Student: The target is a Clp ATPase C-terminal domain-containing protein from a Gammaproteobacteria bacterium.

Target sequence: MPKKLGQIARLTQRLVDRDLDFQVTEKAIERLAALGFDPVYGARPLKRTIRSELESPLAQSILSGQFNSGDTIVSDFDGTGFTLECYIQPTAQVA

Starting nanobody, numbered sequentially: DVQLQASGGGSVQAGGSLRLSCVASQNISSNWEVGWYRQVPGSQRERVALIVLGKTIYAGSVEGRFTISRDNAKNSIYLQMNNLKPEDSAVYYCRALYIRQYWGQGTQVTVSS

Predicted complex (target, then binder):
């Protein structure tokens, strides 16, 4: 499980460098695990699924200017597809 | 709702060490992002260290000197800070992220030259 999630951790690191947080919900992780395993090809479908369902749409959204510095991007699964949503954190609290 | 309690700050001489601890009010699973941030008055809060799905990420200014770790059995997040410098003086905040972010109250670190 952790080995198969390394691709998500690397994606998150690239986004942190742009001052963006990235989170994949437990439902989305469970869906990726269900879709990405193939008895013949092993984890290849998982890597392909992460690329097509998470990385490519995320890259397109970033290029189109859809996210701002400080945003948290959340990928969820809504029962029919993977989603990407911007969650604006209530971060104004400072001592 | 998750509450985080940070501790372990204090005053040390340059070159010294401190270990920060942060205890969560409930279990945080491995897919929660956890980390430490710091803030000097008048500046933006800056990222110090993160754990994301088992991968550690450090700010360049602390790499090699600080080590983040977590102990899920104790609901705890740690920051081992070695070879401390005066520029490391700040309030250190722990954060846990799962869709929403949750912040500790902060713990002061003061490093004298």
């Amino acid at each position: 499980m952790p080995k198969k999630l390394g691709q998500i951790a690397r994606l998150t690191q690239r986004l942190v460098d742009r001052d963006l947080d990235f989170q994949v919900t437990e439902k989305a992780i469970e869906r990726l695990a269900a879709l990405g395993f193939d008895p013949v090809y092993g984890a290849r479908p998982l890597k392909r699924t992460i690329r097509s369902e998470l990385e490519s749409p995320l890259a397109q959204s970033i290029l189109s200017g859809q996210f701002n510095s400080g945003d948290t991007i959340v990928s969820d699964f809504d029962g029919t597809g993977f989603t990407l949503e911007c969650y604006i954190q209530p971060t104004a609290q400072v001592a | 709702d998750v509450q985080l309690q940070a501790s372990g700050g204090g005053s040390v001489q340059a070159g010294g060490s401190l270990r920060l601890s942060c205890v969560a009010s409930q279990n945080i699973s491995s897919n929660w992002e956890v980390g430490w941030y710091r803030q000097v008055p008048g500046s933006q809060r800056e990222r110090v260290a993160l754990i994301v799905l088992g991968k550690t990420i450090y700010a360049g200014s602390v790499e090699g000197r600080f080590t983040i770790s977590r102990d899920n059995a104790k609901n705890s997040i740690y920051l081992q800070m070695n070879n401390l410098k005066p520029e490391d003086s700040a309030v250190y905040y722990c954060r846990a992220l799962y869709i929403r972010q949750y912040w500790g109250q902060g713990t002061q670190v003061t490093v004298s030259s």

Tutor: All structures and binding effects here are computed estimates, untested by experiment.

Student: The first mutant changes the binder's CDR3: R to E at position 95 and L to F at position 97. R95 forms a salt bridge with the target's D21, and L97 rests against it. How is the favourability of binding affected?

Tutor: It is predicted to go down, and no reliable bound arrangement emerges. Facing an aspartate with another acid probably causes repulsion, though the bulkier F97 may contribute. The starting nanobody remains the working design.

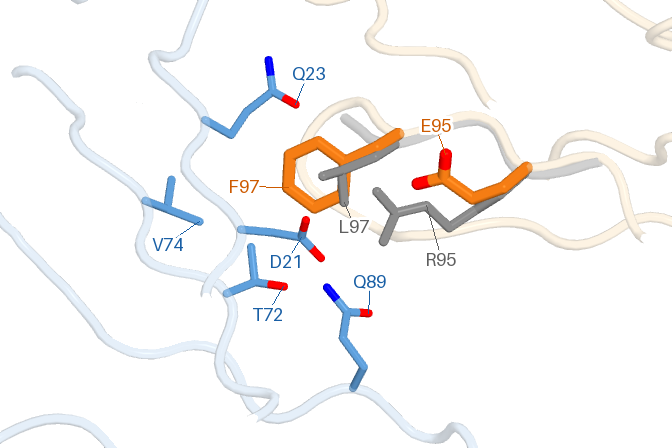
R to E at position 95 and L to F at position 97 are overlaid on the earlier pose near target D21 and Q23, with old side chains gray, new ones orange and target residues blue. Here and below, any dashes link polar atoms that lie close in one sampled model; the description keeps to bonds found in a majority of the models.

Student: How does I to F at position 57, in CDR2, alter the interaction? I57 touches the target's Q13.

Tutor: The predicted interaction is enhanced. F57 lies against the target's A9, R10 and Q13, so the broad ring seems to cover more of that helix. This becomes the working design.

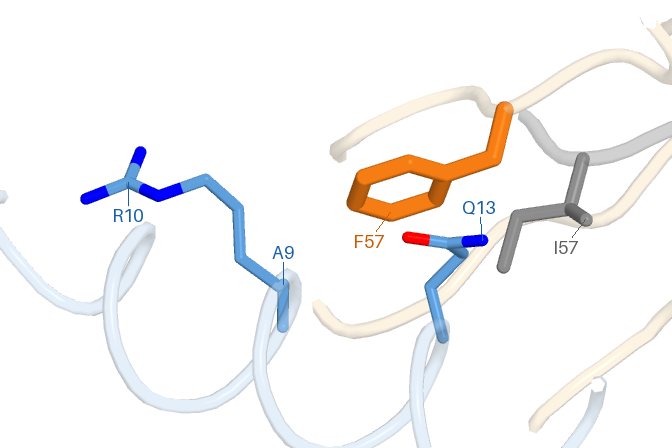
I to F at position 57, beside target A9, R10 and Q13.

Student: What does I to L at position 99, in CDR3, do to binding strength? I99 touches the target's Y87, and its backbone hydrogen-bonds to Q23, T72 and Q89.

Tutor: Predicted strength increases. L99 loses the Q89 bond but keeps the rest and reaches the target's V74. Branching farther from the backbone may suit this hydrophobic patch. We keep it.

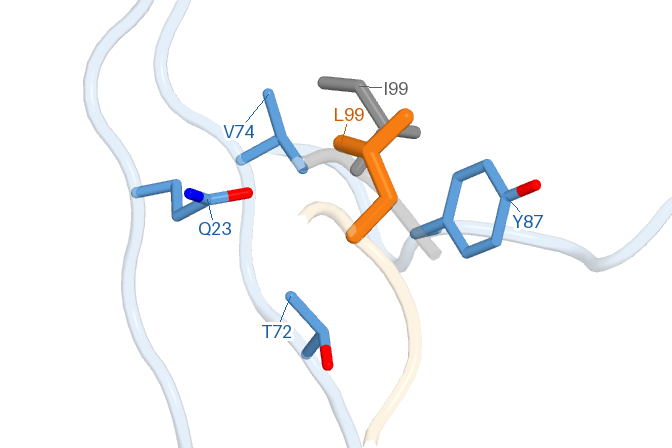
I to L at position 99, among target Q23, T72, V74 and Y87.

Student: Now take V to S at position 52, L to W at position 97 and R to W at position 100. These binder residues touch, respectively, the target's A9 and T12, D21, and Y87 and Q89. Beneficial, detrimental or neutral?

Tutor: Strongly detrimental in the prediction, with no dependable pose. Serine may give up hydrophobic contact and the tryptophans may crowd the interface, but their effects cannot be separated. The working design stands.

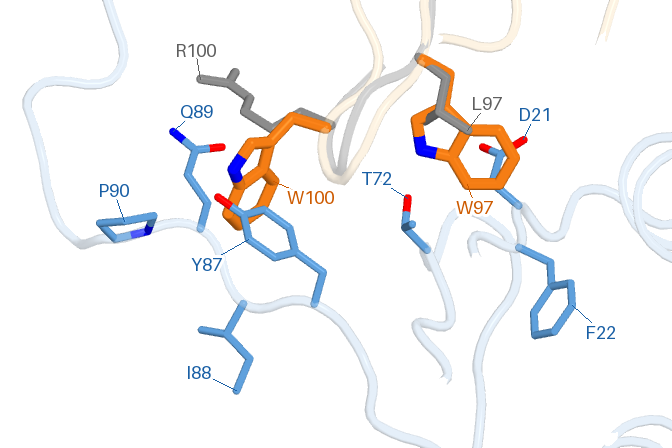
L to W at position 97 and R to W at position 100, overlaid on the earlier pose near target D21, Y87 and Q89.

Student: How does favourability respond to L to S at position 97 alone, where leucine meets the target's D21?

Tutor: The computed favourability goes down, although S97 hydrogen-bonds to the target's D21 and Q23. Those bonds perhaps fail to repay the cost of shedding water and losing leucine's bulk. L97 stays.

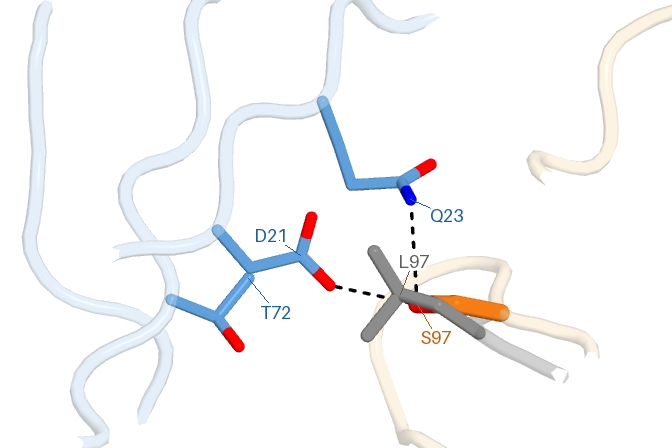
L to S at position 97, near target D21 and Q23.

Student: What happens to the interaction with E to H at position 33, in CDR1, and K to Y at position 55, in CDR2? E33 sits near the target's D21, while K55 touches A9 and lies near R10.

Tutor: It is enhanced in the model. H33 touches the target's T12 and hydrogen-bonds to D21. Y55 covers L5, G6 and A9 and bonds to the G6 backbone. The binder's R95 also switches its salt bridge from D21 to D19. Each change removes a like-charge pairing, so either could help, and both are carried forward.

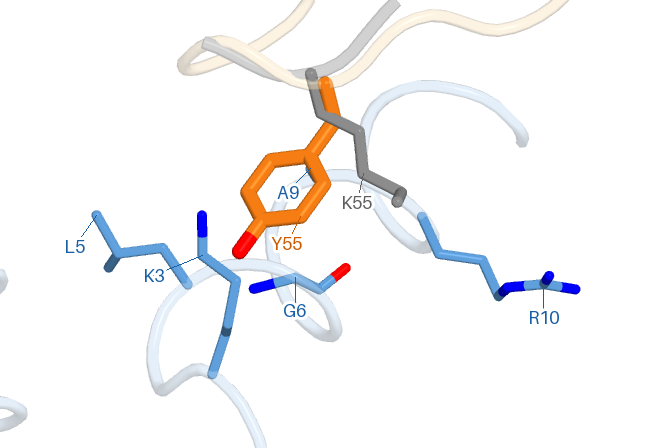
K to Y at position 55, beside target L5, G6, A9 and R10.

Student: What is the impact on binding strength of L to R at position 99? L99 now touches the target's Y87 and bonds through its backbone to T72.

Tutor: Predicted strength is essentially unaffected. R99 keeps both contacts, presumably because the backbone bond needs no particular side chain and arginine's long stem can stand in for leucine. We retain L99.

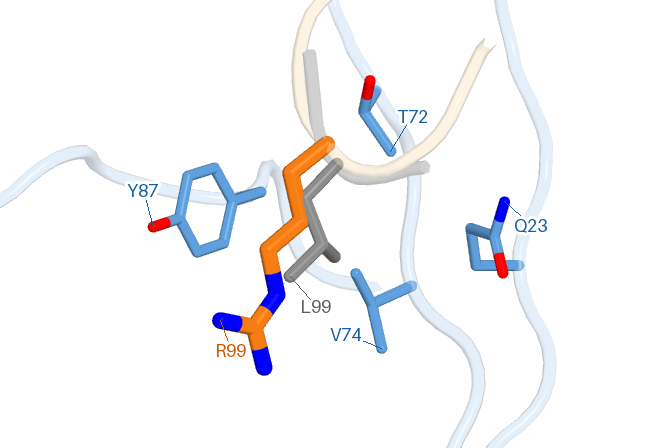
L to R at position 99, near target T72 and Y87.

Student: Which label fits H to Q at position 33 with L to Q at position 99? H33 contacts the target's T12 and D21, and L99 contacts T72 and Y87.

Tutor: About neutral, by prediction. Q33 bonds to the target's F22 backbone instead, while Q99 stays against Y87 and moves its backbone bond to Q23. These look like even trades, and the working design is unchanged.

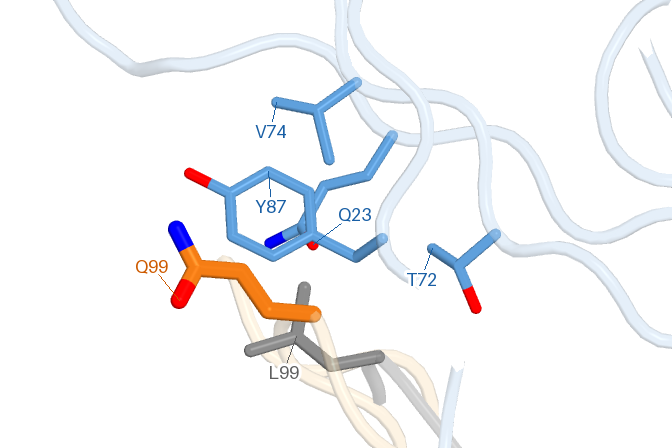
L to Q at position 99, near target Q23, T72 and Y87.

Student: How is favourability affected by R to P at position 100? R100 leans on the target's Q89.

Tutor: It is expected to go down. P100 still touches Q89, but the binder's N31 and Y98 lose contacts with the target's Q23, and R95 loses its bridge to D19. Proline's rigid backbone may distort CDR3, so R100 stays.

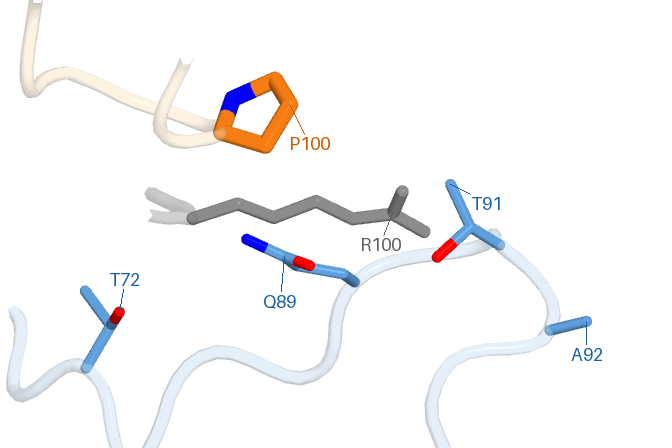
R to P at position 100, near target T72 and Q89.

Student: How do R to M at position 95 and Y to S at position 98 alter the interaction? R95 pairs with the target's D19, and Y98 lies against Q23.

Tutor: The modelled interaction is greatly diminished, with no trustworthy pose. Losing the charge, the aromatic surface or both could explain it. Neither change is kept.

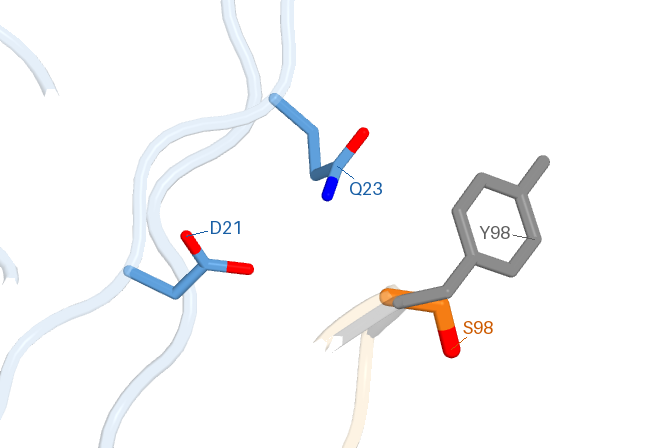
Y to S at position 98, overlaid on the earlier pose near target D21 and Q23.

Student: What does L to W at position 99 do to binding strength, given leucine's contacts with the target's T72 and Y87?

Tutor: Predicted strength decreases. W99 keeps those and adds the target's Q23 and V74, but the binder's N31 and Y98 lose their hold on Q23. The large ring may displace its neighbours. L99 remains.

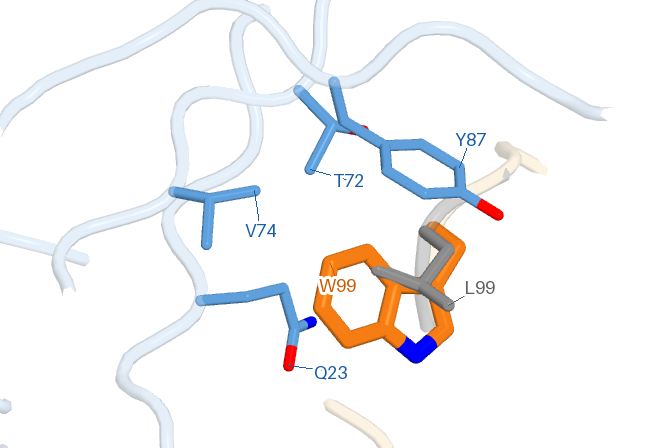
L to W at position 99, among target Q23, T72, V74 and Y87.

Student: How would you label F to Q at position 57? F57 spans the target's A9, R10 and Q13.

Tutor: Severely detrimental, as computed, and the binder finds no convincing placement. A flexible polar side chain probably cannot replace the ring's flat surface. We keep F57.

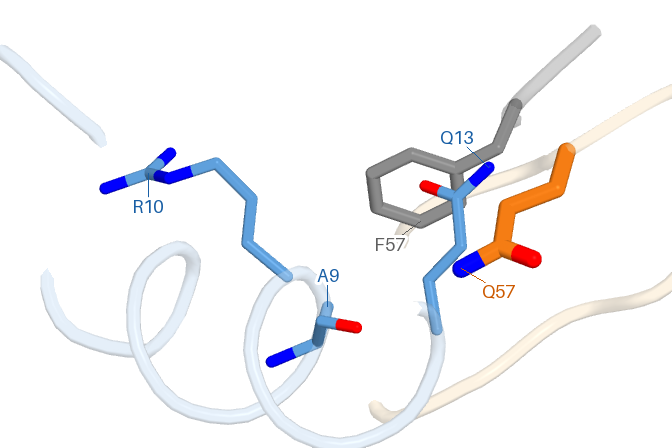
F to Q at position 57, beside target A9, R10 and Q13.

Student: How does favourability respond to Y to F at position 55, Y to L at position 98 and L to V at position 99? Y55 covers the target's L5, G6 and A9 and bonds to the G6 backbone. Y98 touches Q23, and L99 contacts T72 and Y87.

Tutor: It goes down sharply in the prediction. F55 still covers the helix but lacks the hydroxyl for that bond. L98 meets the target's Q23 only through a backbone bond, V99 keeps leucine's contacts, and the binder's N31 loses its bond to Q23. No single change can be blamed, and none is kept.

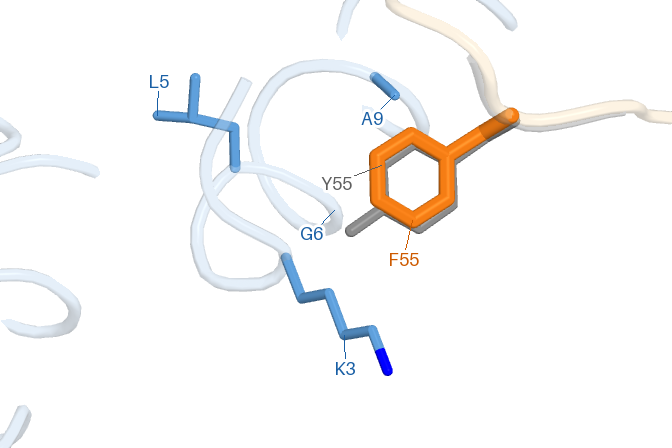
Y to F at position 55, beside target K3, L5, G6 and A9.

Student: How does F to I at position 57 alter the interaction? It restores the original residue where the ring meets the target's A9, R10 and Q13.

Tutor: The predicted interaction is greatly diminished, leaving no reliable pose. Isoleucine is hydrophobic too, so the ring's size and shape seem to matter. F57 stays.

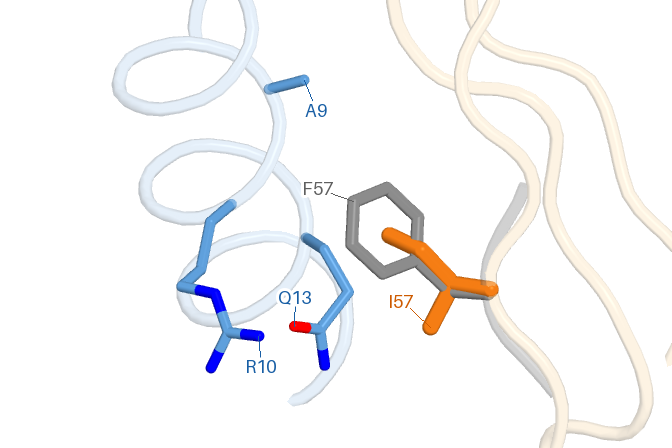
F to I at position 57, overlaid on the earlier pose beside target A9, R10 and Q13.

Student: What is the impact on binding strength of Q to R at position 101, in CDR3? Q101 hydrogen-bonds to the target's D19.

Tutor: Modelled strength increases. R101 forms salt bridges with the target's D19 and D21, bonds to the D19 backbone and touches G70, while the binder's R95 returns to D21. A long, positive side chain appears well matched to this acidic patch. This is the new working design.

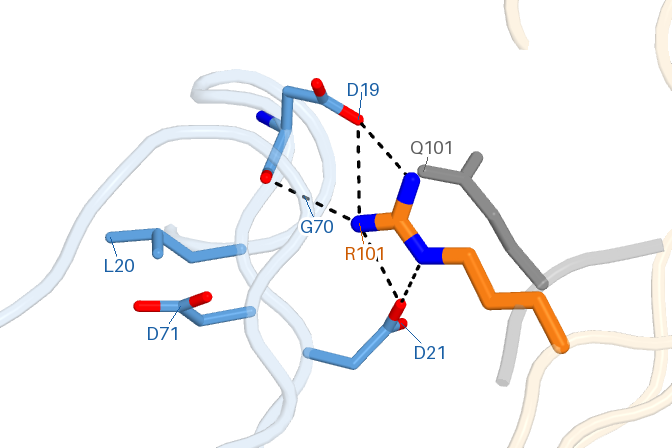
Q to R at position 101, near target D19, D21 and G70.

Student: Which label suits N to K at position 31, V to L at position 52 and R to T at position 101? N31 bonds to the target's Q23 and E26, V52 touches A9 and T12, and R101 engages D19, D21 and G70.

Tutor: Strongly detrimental, by prediction. K31 only grazes its former partners, L52 shifts to the target's T12 and Q13, and T101 makes no lasting contact. The binder's R95 also loses D21. The lost salt bridges are a plausible cause, though not isolated here. The working design stands.

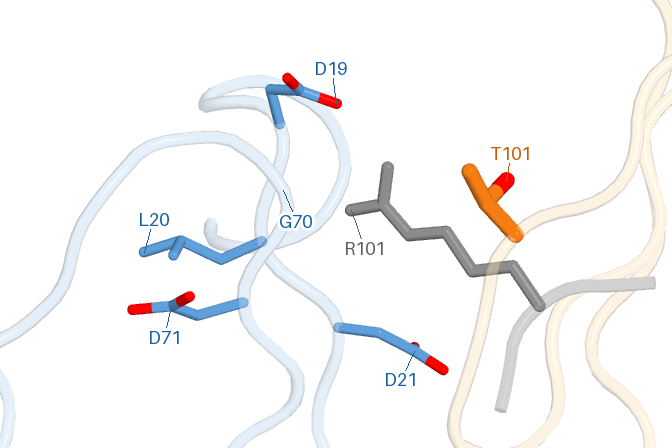
R to T at position 101, near target D19, D21 and G70.

Student: How is favourability affected by S to G at position 30, Y to H at position 55 and L to R at position 99? S30 has no stable target contact. Y55 covers the target's L5, G6 and A9 and bonds to the P2 and G6 backbones. L99 touches Y87, and its backbone bonds to Q23 and T72.

Tutor: It is predicted to go up. H55 bonds to the target's backbone at P2, K3 and G6 and lies against K3, G6 and A9. R99 keeps leucine's contacts and adds V74. G30 still has no stable contact, but the neighbouring N31 gains a bond to the target's V24 backbone. Histidine may suit the start of the helix and glycine may ease the loop, but credit cannot be assigned. All three are kept.

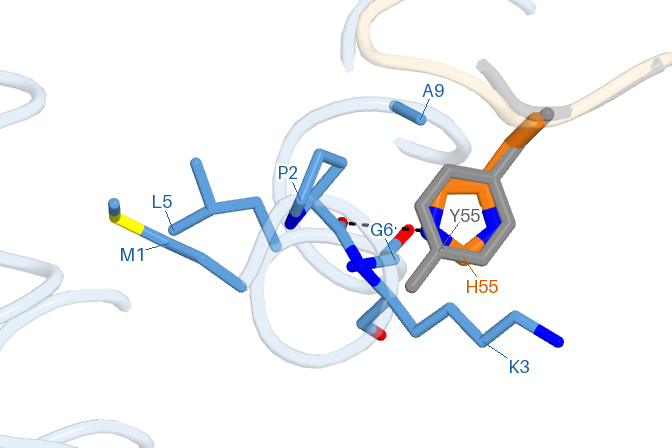
Y to H at position 55, beside target P2, K3, G6 and A9.

Student: Which design is best overall?

Tutor: That last mutant, predicted to bind far better than the start. It carries G30, H33, H55, F57, R99 and R101.

Final sequence: DVQLQASGGGSVQAGGSLRLSCVASQNISGNWHVGWYRQVPGSQRERVALIVLGHTFYAGSVEGRFTISRDNAKNSIYLQMNNLKPEDSAVYYCRALYRRRYWGQGTQVTVSS

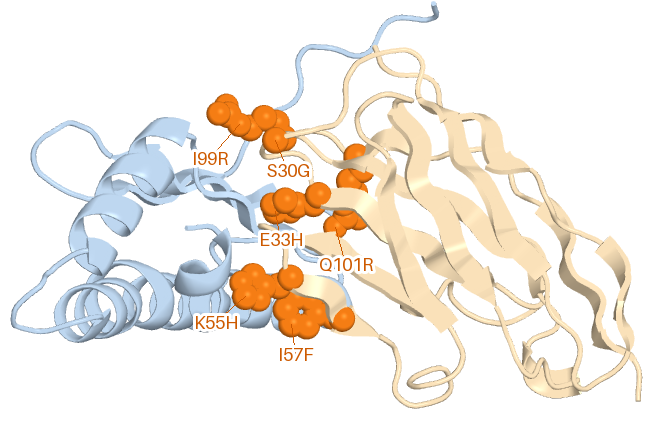
The final complex, with the target pale blue, the binder pale orange and side chains that differ from the start as orange spheres.

Student: What does this target want from a binder?

Tutor: Along the target's first helix, the predictions favor an aromatic ring at binder position 57 and a hydrogen-bonding ring at 55, supported by hydrophobic L50, V52 and L53. At the target's acidic D19 and D21, they favor arginines at binder positions 95 and 101, with leucine at 97. Binder position 99 bonds through its backbone and accepts leucine or arginine against the target's V74 and Y87, while N31 and Y98 hold the stretch from the target's Q23 to E26.

They disfavor losing the ring at 57, serine at 97, tryptophan at 99 and proline at 100. Less certainly, since these came with other changes, they argue against acids facing the target's D21 and against removing the arginine at 95 or 101.